Substitutions in a computed minibinder against the chi subunit of DNA polymerase III

The binder covers a mixed surface of the DNA polymerase III chi subunit from Gammaproteobacteria: greasy and aromatic patches lie beside clusters of basic side chains, and exposed strand edges offer backbone hydrogen bonds. The structures and the effects on binding described here were all computed from models, and none has been tested by experiment.

Target, chi subunit: MTPPRVDFYVLSTSGVADVPQMACRITEKAWKSGHRVFVHTGARFTASQMDNLLWTFRAEGFVPHTVYATAANEDQYPVLVGAGSEPEGELDVVINLGDGVIPFLARCDRIVEIVADNAEDRESGRQRYRLYREKGCSLHTHRL

Binder, starting design: SLEKLRIQLFYANNFIQKIKEIIENPEDYSPEEVIIILRKFIKTLINIINLLLGGEVEEDEEEDPILKPIFGEDDEDFESSEEAFEKALSQ

Structure prediction before any mutation:
């Protein structure tokens, strides 16, 4: 088993959307690049919030998605939004909008972390960065 | 092709389910959100018609310029240093 690749996207105030909006943009890019995407949610950013935003975050385009464990034929959707559970088995790209480090990280090929431009989120991001490093993950940083 | 048509019909079904949700819960959606969803549904229907007539689908070619290097050819496997992470946070 190989630890996941973790990509941190550090937001700035100078022209990037907030965290949920950026998560949708990254989800769309990953899907269009040939990846299957699981959007991991929590109390901070809920499944309902992200499900709705994926429908409307861009006026053009379409990201086929559904909330995991609510629809038939979930295997037909390239994007699944978590609502308190995650698919079994290996996961491709996981967008972490949950309340901490992804507990099922060993099953992920690639984790996307987003860090908002404020002191609290920067400190939370540092803590997550250190934990992924301790787990042996490959760490990558991008300023947006 | 037949596979392209199946994909567009799958998308159309997805929009139909969303429209049912809007009809059942109209107070949860703004007019602007509904307009966006309906415009996308119309595009999907036009794609279906074009495929049935032997034509092409209209592709969404918009590329997000901020995300251009991500998940693409320029998506490097080399790790960033912790110093690079701290620098990104401080800017």
């Amino acid at each position: 088993m190989t630890p996941p690749r973790v990509d941190f996207y550090v937001l700035s105030t100078s022209g990037v959307a907030d965290v949920p909006q950026m998560a949708c943009r990254i989800t769309e890019k990953a899907w269009k690049s040939g990846h299957r995407v699981f959007v991991h949610t929590g109390a901070r950013f809920t499944a309902s919030q992200m499900d709705n935003l994926l429908w409307t975050f861009r006026a053009e385009g379409f990201v086929p998605h559904t909330v995991y464990a609510t629809a038939a034929n979930e295997d037909q959707y390239p994007v699944l939004v978590g609502a308190g559970s995650e698919p079994e088995g290996e996961l491709d790209v996981v967008i972490n909008l949950g309340d901490g480090v992804i507990p099922f990280l060993a099953r992920c090929d690639r984790i996307v972390e987003i860090v908002a431009d404020n002191a609290e989120d920067r400190e939370s991001g540092r803590q997550r960065y250190r934990l992924y490093r301790e787990k042996g993950c490959s760490l990558h940083t991008h300023r947006l | 092709s037949l596979e392209k048509l199946r994909i567009q019909l799958f998308y159309a079904n997805n929009f139909i389910q969303k429209i049912k949700e809007i009809i059942e819960n109209p107070e949860d959606y703004s007019p602007e959100e509904v307009i966006i969803i309906l415009r996308k549904f119309i595009k999907t229907l036009i794609n279906i018609i074009n495929l049935l007539l032997g034509g092409e689908v209209e592709e969404d070619e918009e590329e997000d310029p901020i995300l251009k290097p991500i998940f693409g050819e320029d998506d490097e496997d080399f790790e960033s240093s912790e110093e690079a992470f701290e620098k990104a946070l401080s800017q």

In the starting model, three regions of the binder met the target. On helix 1, F10, Y11, N14 and F15 lay over target W55, F62, P64, Q76 and Y77, while K18 reached target N52 and W55. Helix 2 added K40, which hydrogen-bonded to the target backbone around W55 to G61. The long loop placed F71 among target K29, A30, H35, V93 and R110, and set acidic residues such as D60 and D75 near target arginines and lysines. Helix 3 closed the interface with F85 and L89 against target F8, V10 and R126. This design was the first baseline.

The first variant carried two substitutions, F to L at position 15 and F to N at position 71. Applied to this binder, the pair was predicted to be detrimental to binding the target, so the baseline was kept. L15 still packed against target W55 and F62, as F15 had. At position 71, the ring had filled a pocket lined by target K29, A30, H35, V93 and R110, whereas N71 made only faint contact with H35 and R110. A small polar side chain probably filled this largely greasy site poorly, although the two changes were not separated.

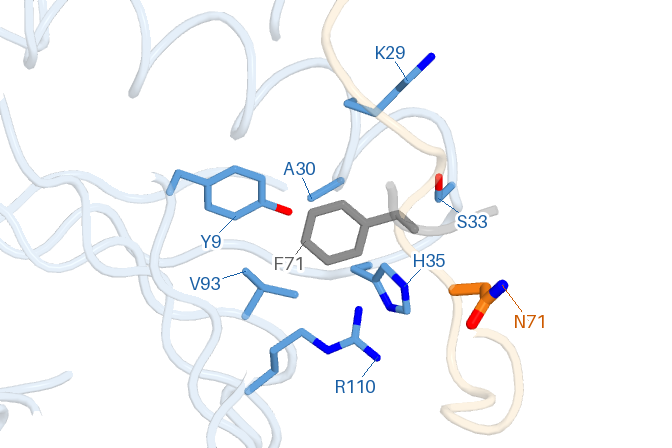
F to N at position 71, with target K29, A30, H35, V93 and R110 among the residues drawn; the old side chain is gray, the new one orange and the target blue. Each close-up shows one of several predicted models, with close polar atoms joined by dashes; the description keeps to bonds found in a majority of the models.

The next variant combined F to Y at position 71 with E to R at position 79. Should the binder have carried both, its affinity for the target was predicted to fall, and the baseline stood. Y71 kept target K29, A30, H35 and R110 and added S33, but lost V93. R79 moved from target S138 to H140. The added hydroxyl may have suited the greasy part of the pocket less well than a plain ring, but the charge reversal at position 79 could equally have contributed.

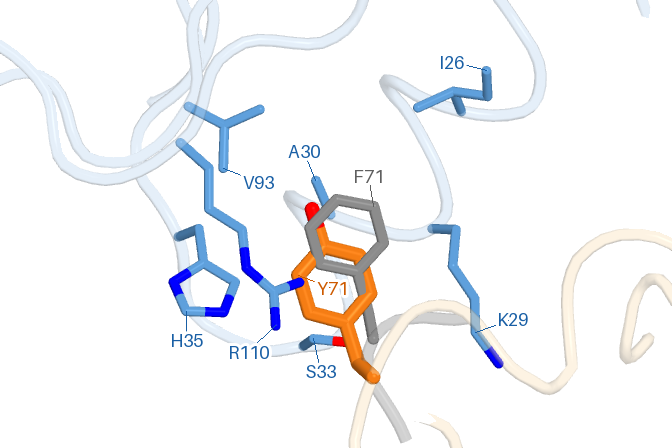
F to Y at position 71, shown with target K29, A30, S33, H35, V93 and R110.

A single substitution followed in the loop, I to Q at position 66. For this variant, predicted affinity for the target relative to the baseline stayed level, and the baseline was unchanged. I66 had packed against target L144; Q66 gave that up and hydrogen-bonded to target R25 instead. The polar contact may have made up for the lost greasy one.

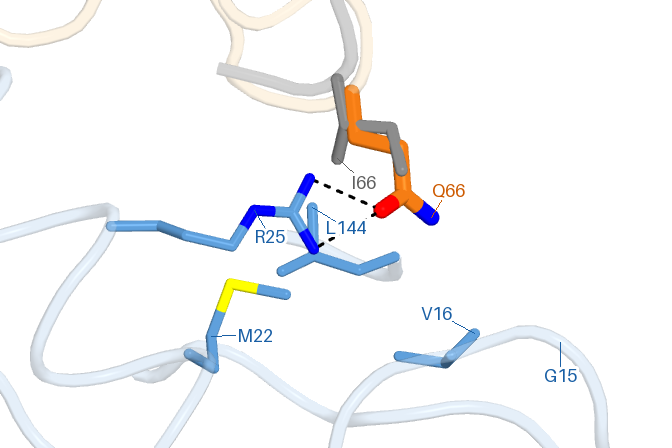
I to Q at position 66, with target M22, R25 and L144 among the residues drawn.

On helix 1, K was changed to E at position 18. Applied to this binder, the substitution was predicted to be strongly detrimental to binding the target, and it was not carried forward. K18 had hydrogen-bonded to target N52 and packed on W55. E18 still packed on W55 and gained a hydrogen bond to it, but lost N52 and brought a negative charge close to target D51. Repulsion between the two acids is the likely reason for the large loss.

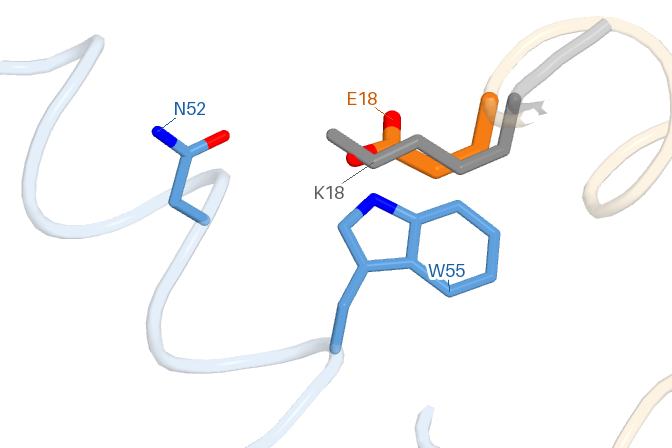
K to E at position 18, beside target N52 and W55.

Another paired variant changed F to Y at position 10 and F to M at position 71. Should the binder have carried both, its affinity for the target was predicted to fall sharply; the baseline remained in place. Y10 kept its packing on target Q76 but lost Y77. M71 held on to target A30 and R110 while losing K29, H35 and V93. A flexible, unringed side chain may have filled the pocket less completely, but the pair leaves each substitution's share unknown.

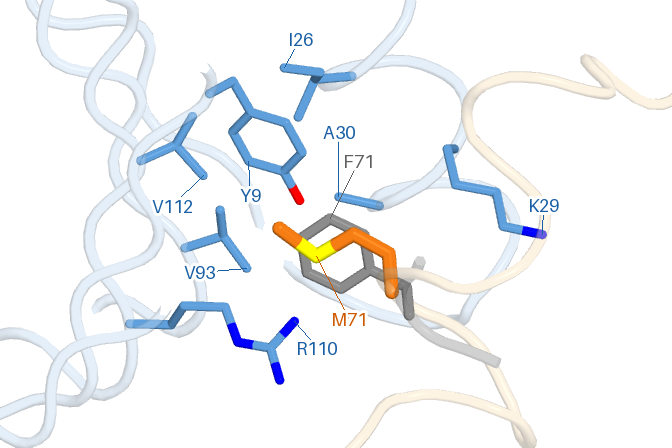
F to M at position 71, with target K29, A30, V93 and R110 among the residues drawn.

I to V at position 37 was then combined with D to N at position 75. For this variant, affinity for the target relative to the baseline was predicted to fall, so neither change was kept. I37, on helix 2, had packed on target W55 and T56, which the shorter V37 hardly reached. D75, in the loop, had formed salt bridges with target R5 and R110; N75 had no lasting contact with the target. Loss of the negative charge plausibly cost binding, with the trimmed helix 2 contact as a second candidate.

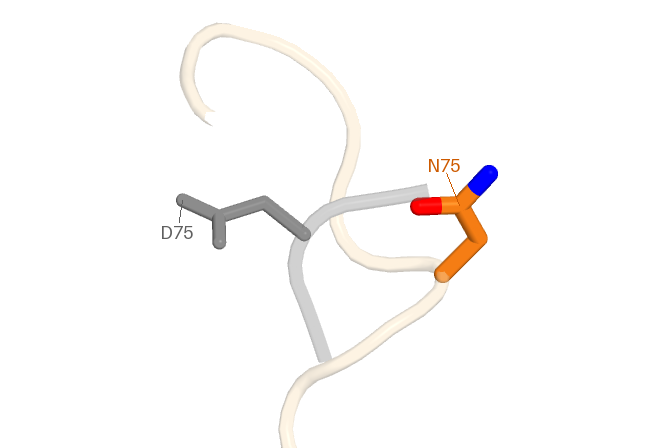
D to N at position 75, with the old binder laid onto the new pose; no target residue is close enough to be drawn.

The loop substitution S to N at position 80 was tried alone. Applied to this binder, it was predicted to be neutral for binding the target, and the baseline was left as it was. S80 paired backbone to backbone with target L139, packed on H140 and hydrogen-bonded through its side chain to the backbone of T141. N80 preserved all of this and added packing on T141. Another small polar side chain evidently fitted the modelled site, and the extra contact brought no predicted gain.

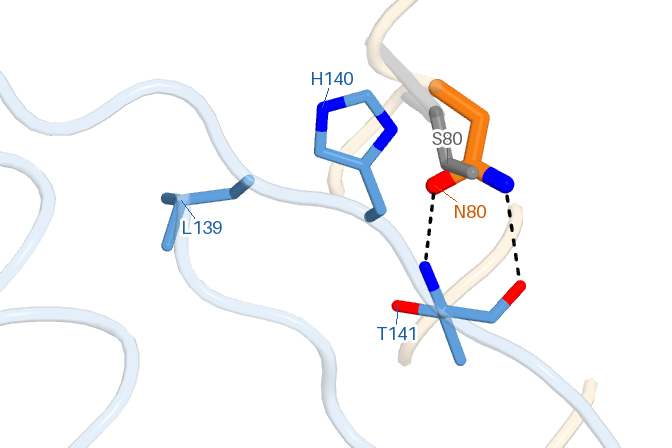
S to N at position 80, with target L139, H140 and T141.

Y was changed to W at position 11, on helix 1. Should the binder have carried this substitution, its affinity for the target was predicted to hold steady, and the baseline did not change. Both Y11 and W11 packed on target F62 and P64. One aromatic ring seems to have served as well as the other here.

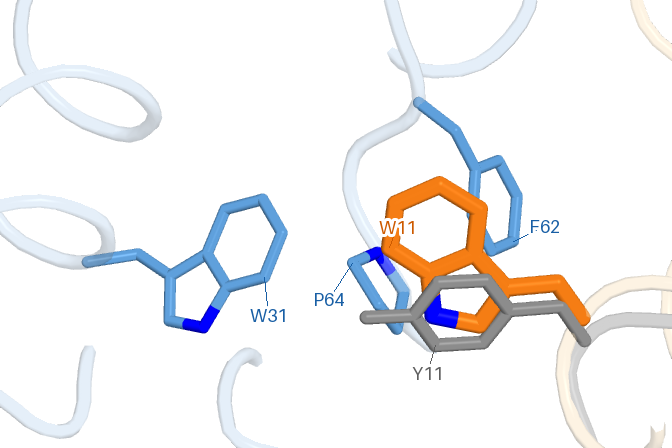
Y to W at position 11, with target W31, F62 and P64.

One turn further along the same helix, N was changed to I at position 14. For this variant, affinity for the target relative to the baseline was predicted to rise, and it became the new baseline. N14 had packed on target F62 and Y77 and hydrogen-bonded to Y77. I14 gave up that bond but packed on W55, F62, P64 and Y77. A greasy side chain probably suited this mostly aromatic surface better than a polar one, and as the only substitution it accounts for the predicted gain.

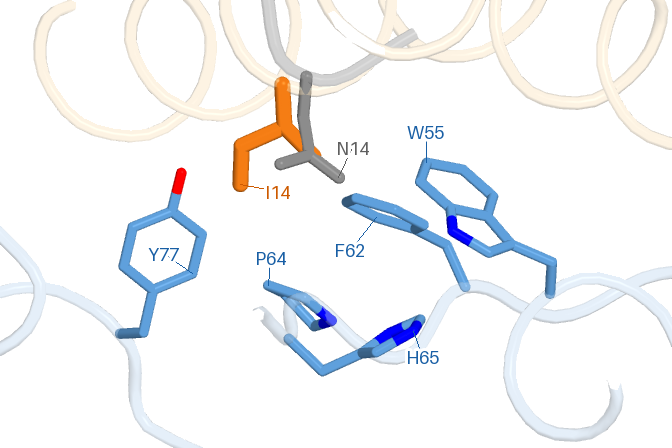
N to I at position 14, with target W55, F62, P64, H65 and Y77.

With I14 in place, K to R at position 18 was paired with Q to N at position 91. Applied to this binder, the pair was predicted to be neutral for binding the target, and the baseline with I14 was retained. In this baseline K18 only packed on target W55; R18 kept that contact and added a salt bridge with D51 and a hydrogen bond to N52. At the far end of the binder, Q91 had packed on target R143 and bonded to it through its backbone, while N91 scarcely met it. The gain at one end may have offset the loss at the other.

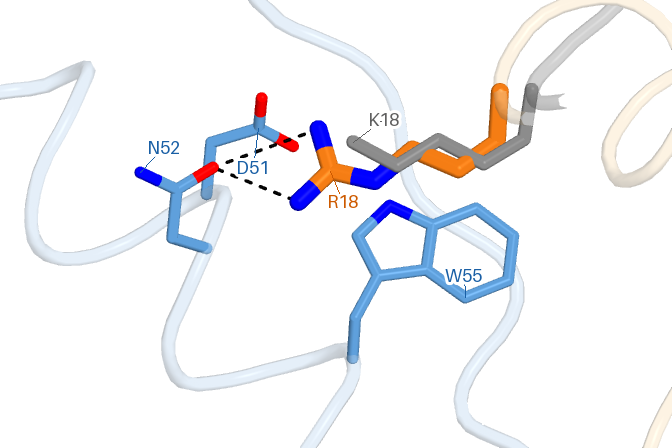
K to R at position 18, with target D51, N52 and W55.

The following variant carried F to T at position 10 and F to W at position 71. Should the binder have carried both, its affinity for the target was predicted to fall, and the baseline was kept. T10 lost the packing that F10 had made on target Q76 and Y77. W71 retained every contact of F71, including target I26, K29, H35 and V93, and added S33. The missing ring at position 10 is therefore the more visible defect, though the contacts cannot rule out a poor fit of the larger W71.

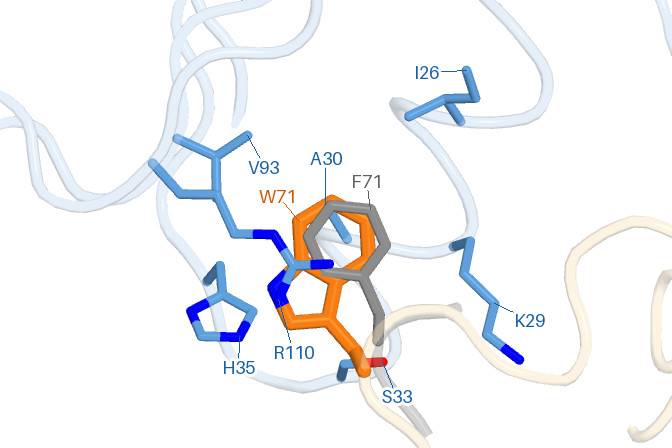
F to W at position 71, with target I26, K29, A30, S33, H35, V93 and R110.

Position 11 was revisited with Y to K. For this variant, affinity for the target relative to the baseline was predicted to fall, and the substitution was dropped. K11 still packed on target F62 but lost P64, and neighbouring F10 lost its contacts with Q76 and Y77. A charged, flexible chain was probably a poor replacement for an aromatic ring on this greasy patch.

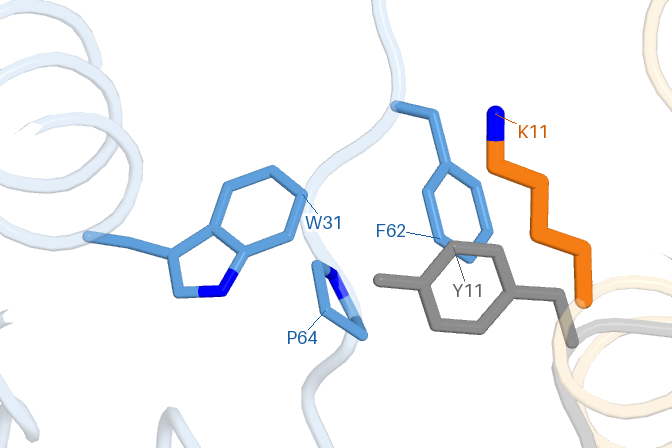
Y to K at position 11, with target W31, F62 and P64.

In the loop, F was changed to M at position 78. Applied to this binder, the substitution was predicted to be neutral for binding the target, and the baseline was unaltered. The listed contact of both F78 and M78 was a hydrogen bond from the binder backbone to target H140. Because the side chain was not part of that bond, its replacement would be expected to matter little.

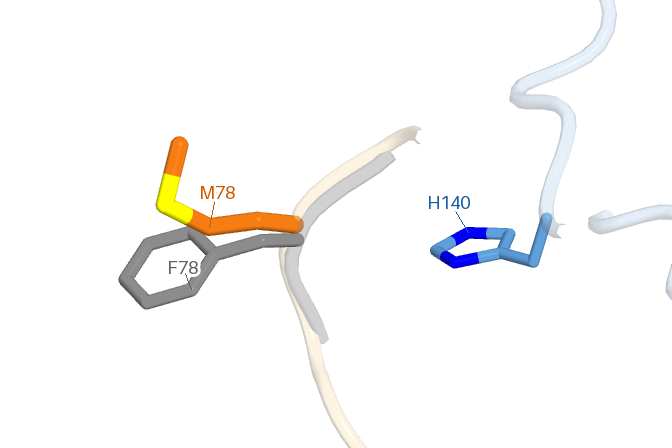
F to M at position 78, with target H140.

Two loop substitutions were then combined, E to Y at position 62 and I to A at position 70. Should the binder have carried both, its affinity for the target was predicted to rise, and this variant, which also kept I14, became the new baseline. E62 had formed a salt bridge with target R58; Y62 packed on R58 instead. A70 gave up most of the packing of I70 on target Y9. Nearby, K40 and K43 gained hydrogen bonds to the target backbone at A59 and E60. The rearranged contacts around Y62 may explain the gain, but the pair does not show which substitution was responsible.

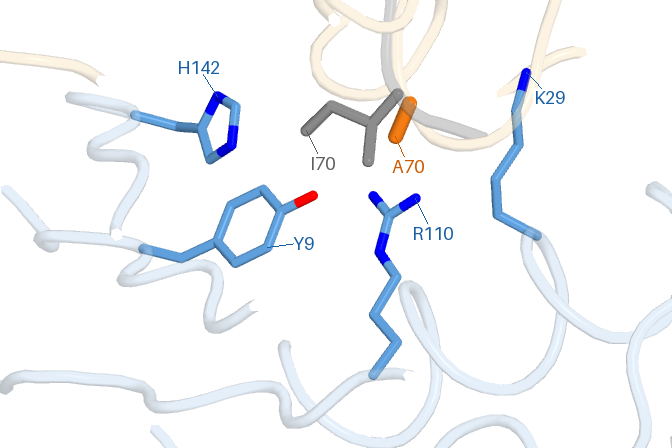
I to A at position 70, with target Y9, K29, R110 and H142.

D to G at position 60 was next joined with F to V at position 71. For this variant, affinity for the target relative to the baseline was predicted to fall steeply, and the baseline stayed in force. D60 had formed salt bridges with target K32 and R58, and G60 had no lasting contact. V71 kept only target I26 and A30 from the wider set that F71 had touched. Lost charge pairing and a partly emptied pocket are both plausible causes, and they cannot be separated.

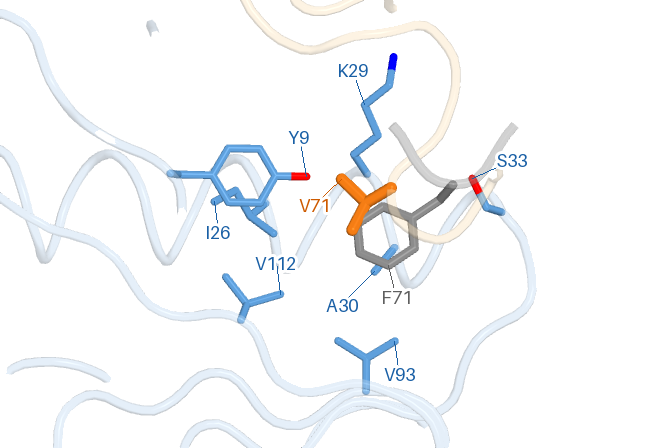
F to V at position 71, with target I26, K29, A30, S33 and V93 among the residues drawn.

Position 78 was tested again, this time with F to L. Applied to this binder, the substitution was predicted to be neutral for binding the target, and the baseline was not replaced. L78 kept the backbone hydrogen bond to target H140, as F78 had, which again fits a side chain of little consequence to the interface.

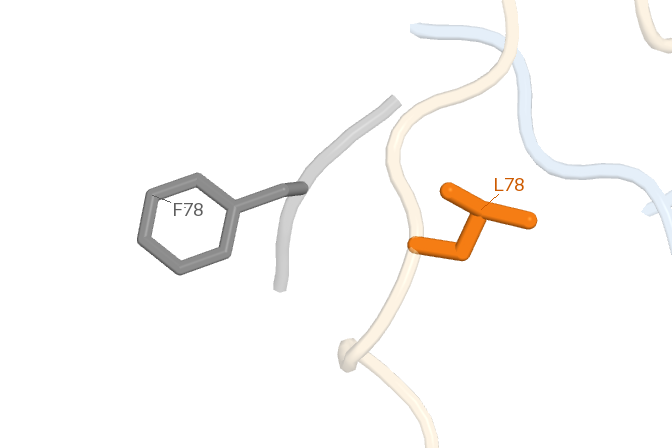
F to L at position 78, with the old binder laid onto the new pose; no target residue is close enough to be drawn.

The best design overall was thus the variant carrying I14, Y62 and A70, and its predicted affinity was far above that of the starting design.

Binder, final design: SLEKLRIQLFYANIFIQKIKEIIENPEDYSPEEVIIILRKFIKTLINIINLLLGGEVEEDEYEDPILKPAFGEDDEDFESSEEAFEKALSQ

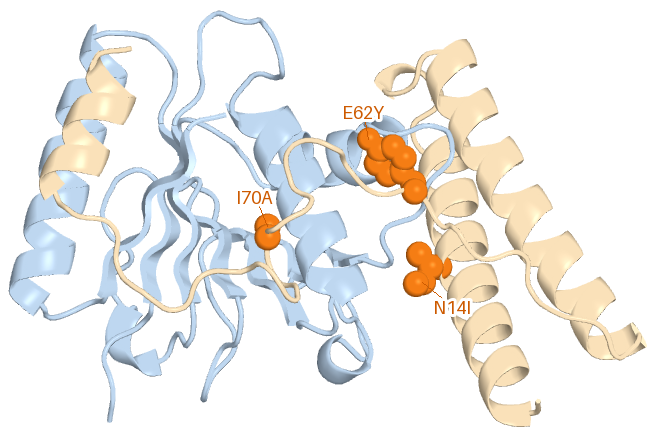
The whole final complex, with the target pale blue, the binder pale orange and the side chains that differ from the start as orange spheres.

Taken together, the predictions favor a binder that sets a greasy helix face against target W55, F62, P64 and Y77. Position 14 wants an aliphatic side chain rather than a polar one, and position 11 an aromatic one, Y or W, rather than lysine. Position 18 should avoid negative charge near target D51; lysine served well, and arginine was tolerated in a pair. At position 71, phenylalanine outlasted N, Y, M, W and V, but each was tried alongside another substitution, so the preference is consistent rather than proven. The same caution applies to F10, whose replacements were always paired with changes at position 71.

Acidic residues at positions 60 and 75 appear worth keeping opposite target K32 and R58, and R5 and R110, though their losses also came in pairs. Y62 with A70 is favored as a combination only. Positions 66, 78 and 80 tolerated the changes tried, which leaves them open to adjustment for other purposes. The main things to avoid are a negative charge facing D51, a lysine in place of the ring at position 11 and, less certainly, a small or polar side chain in the pocket filled by F71.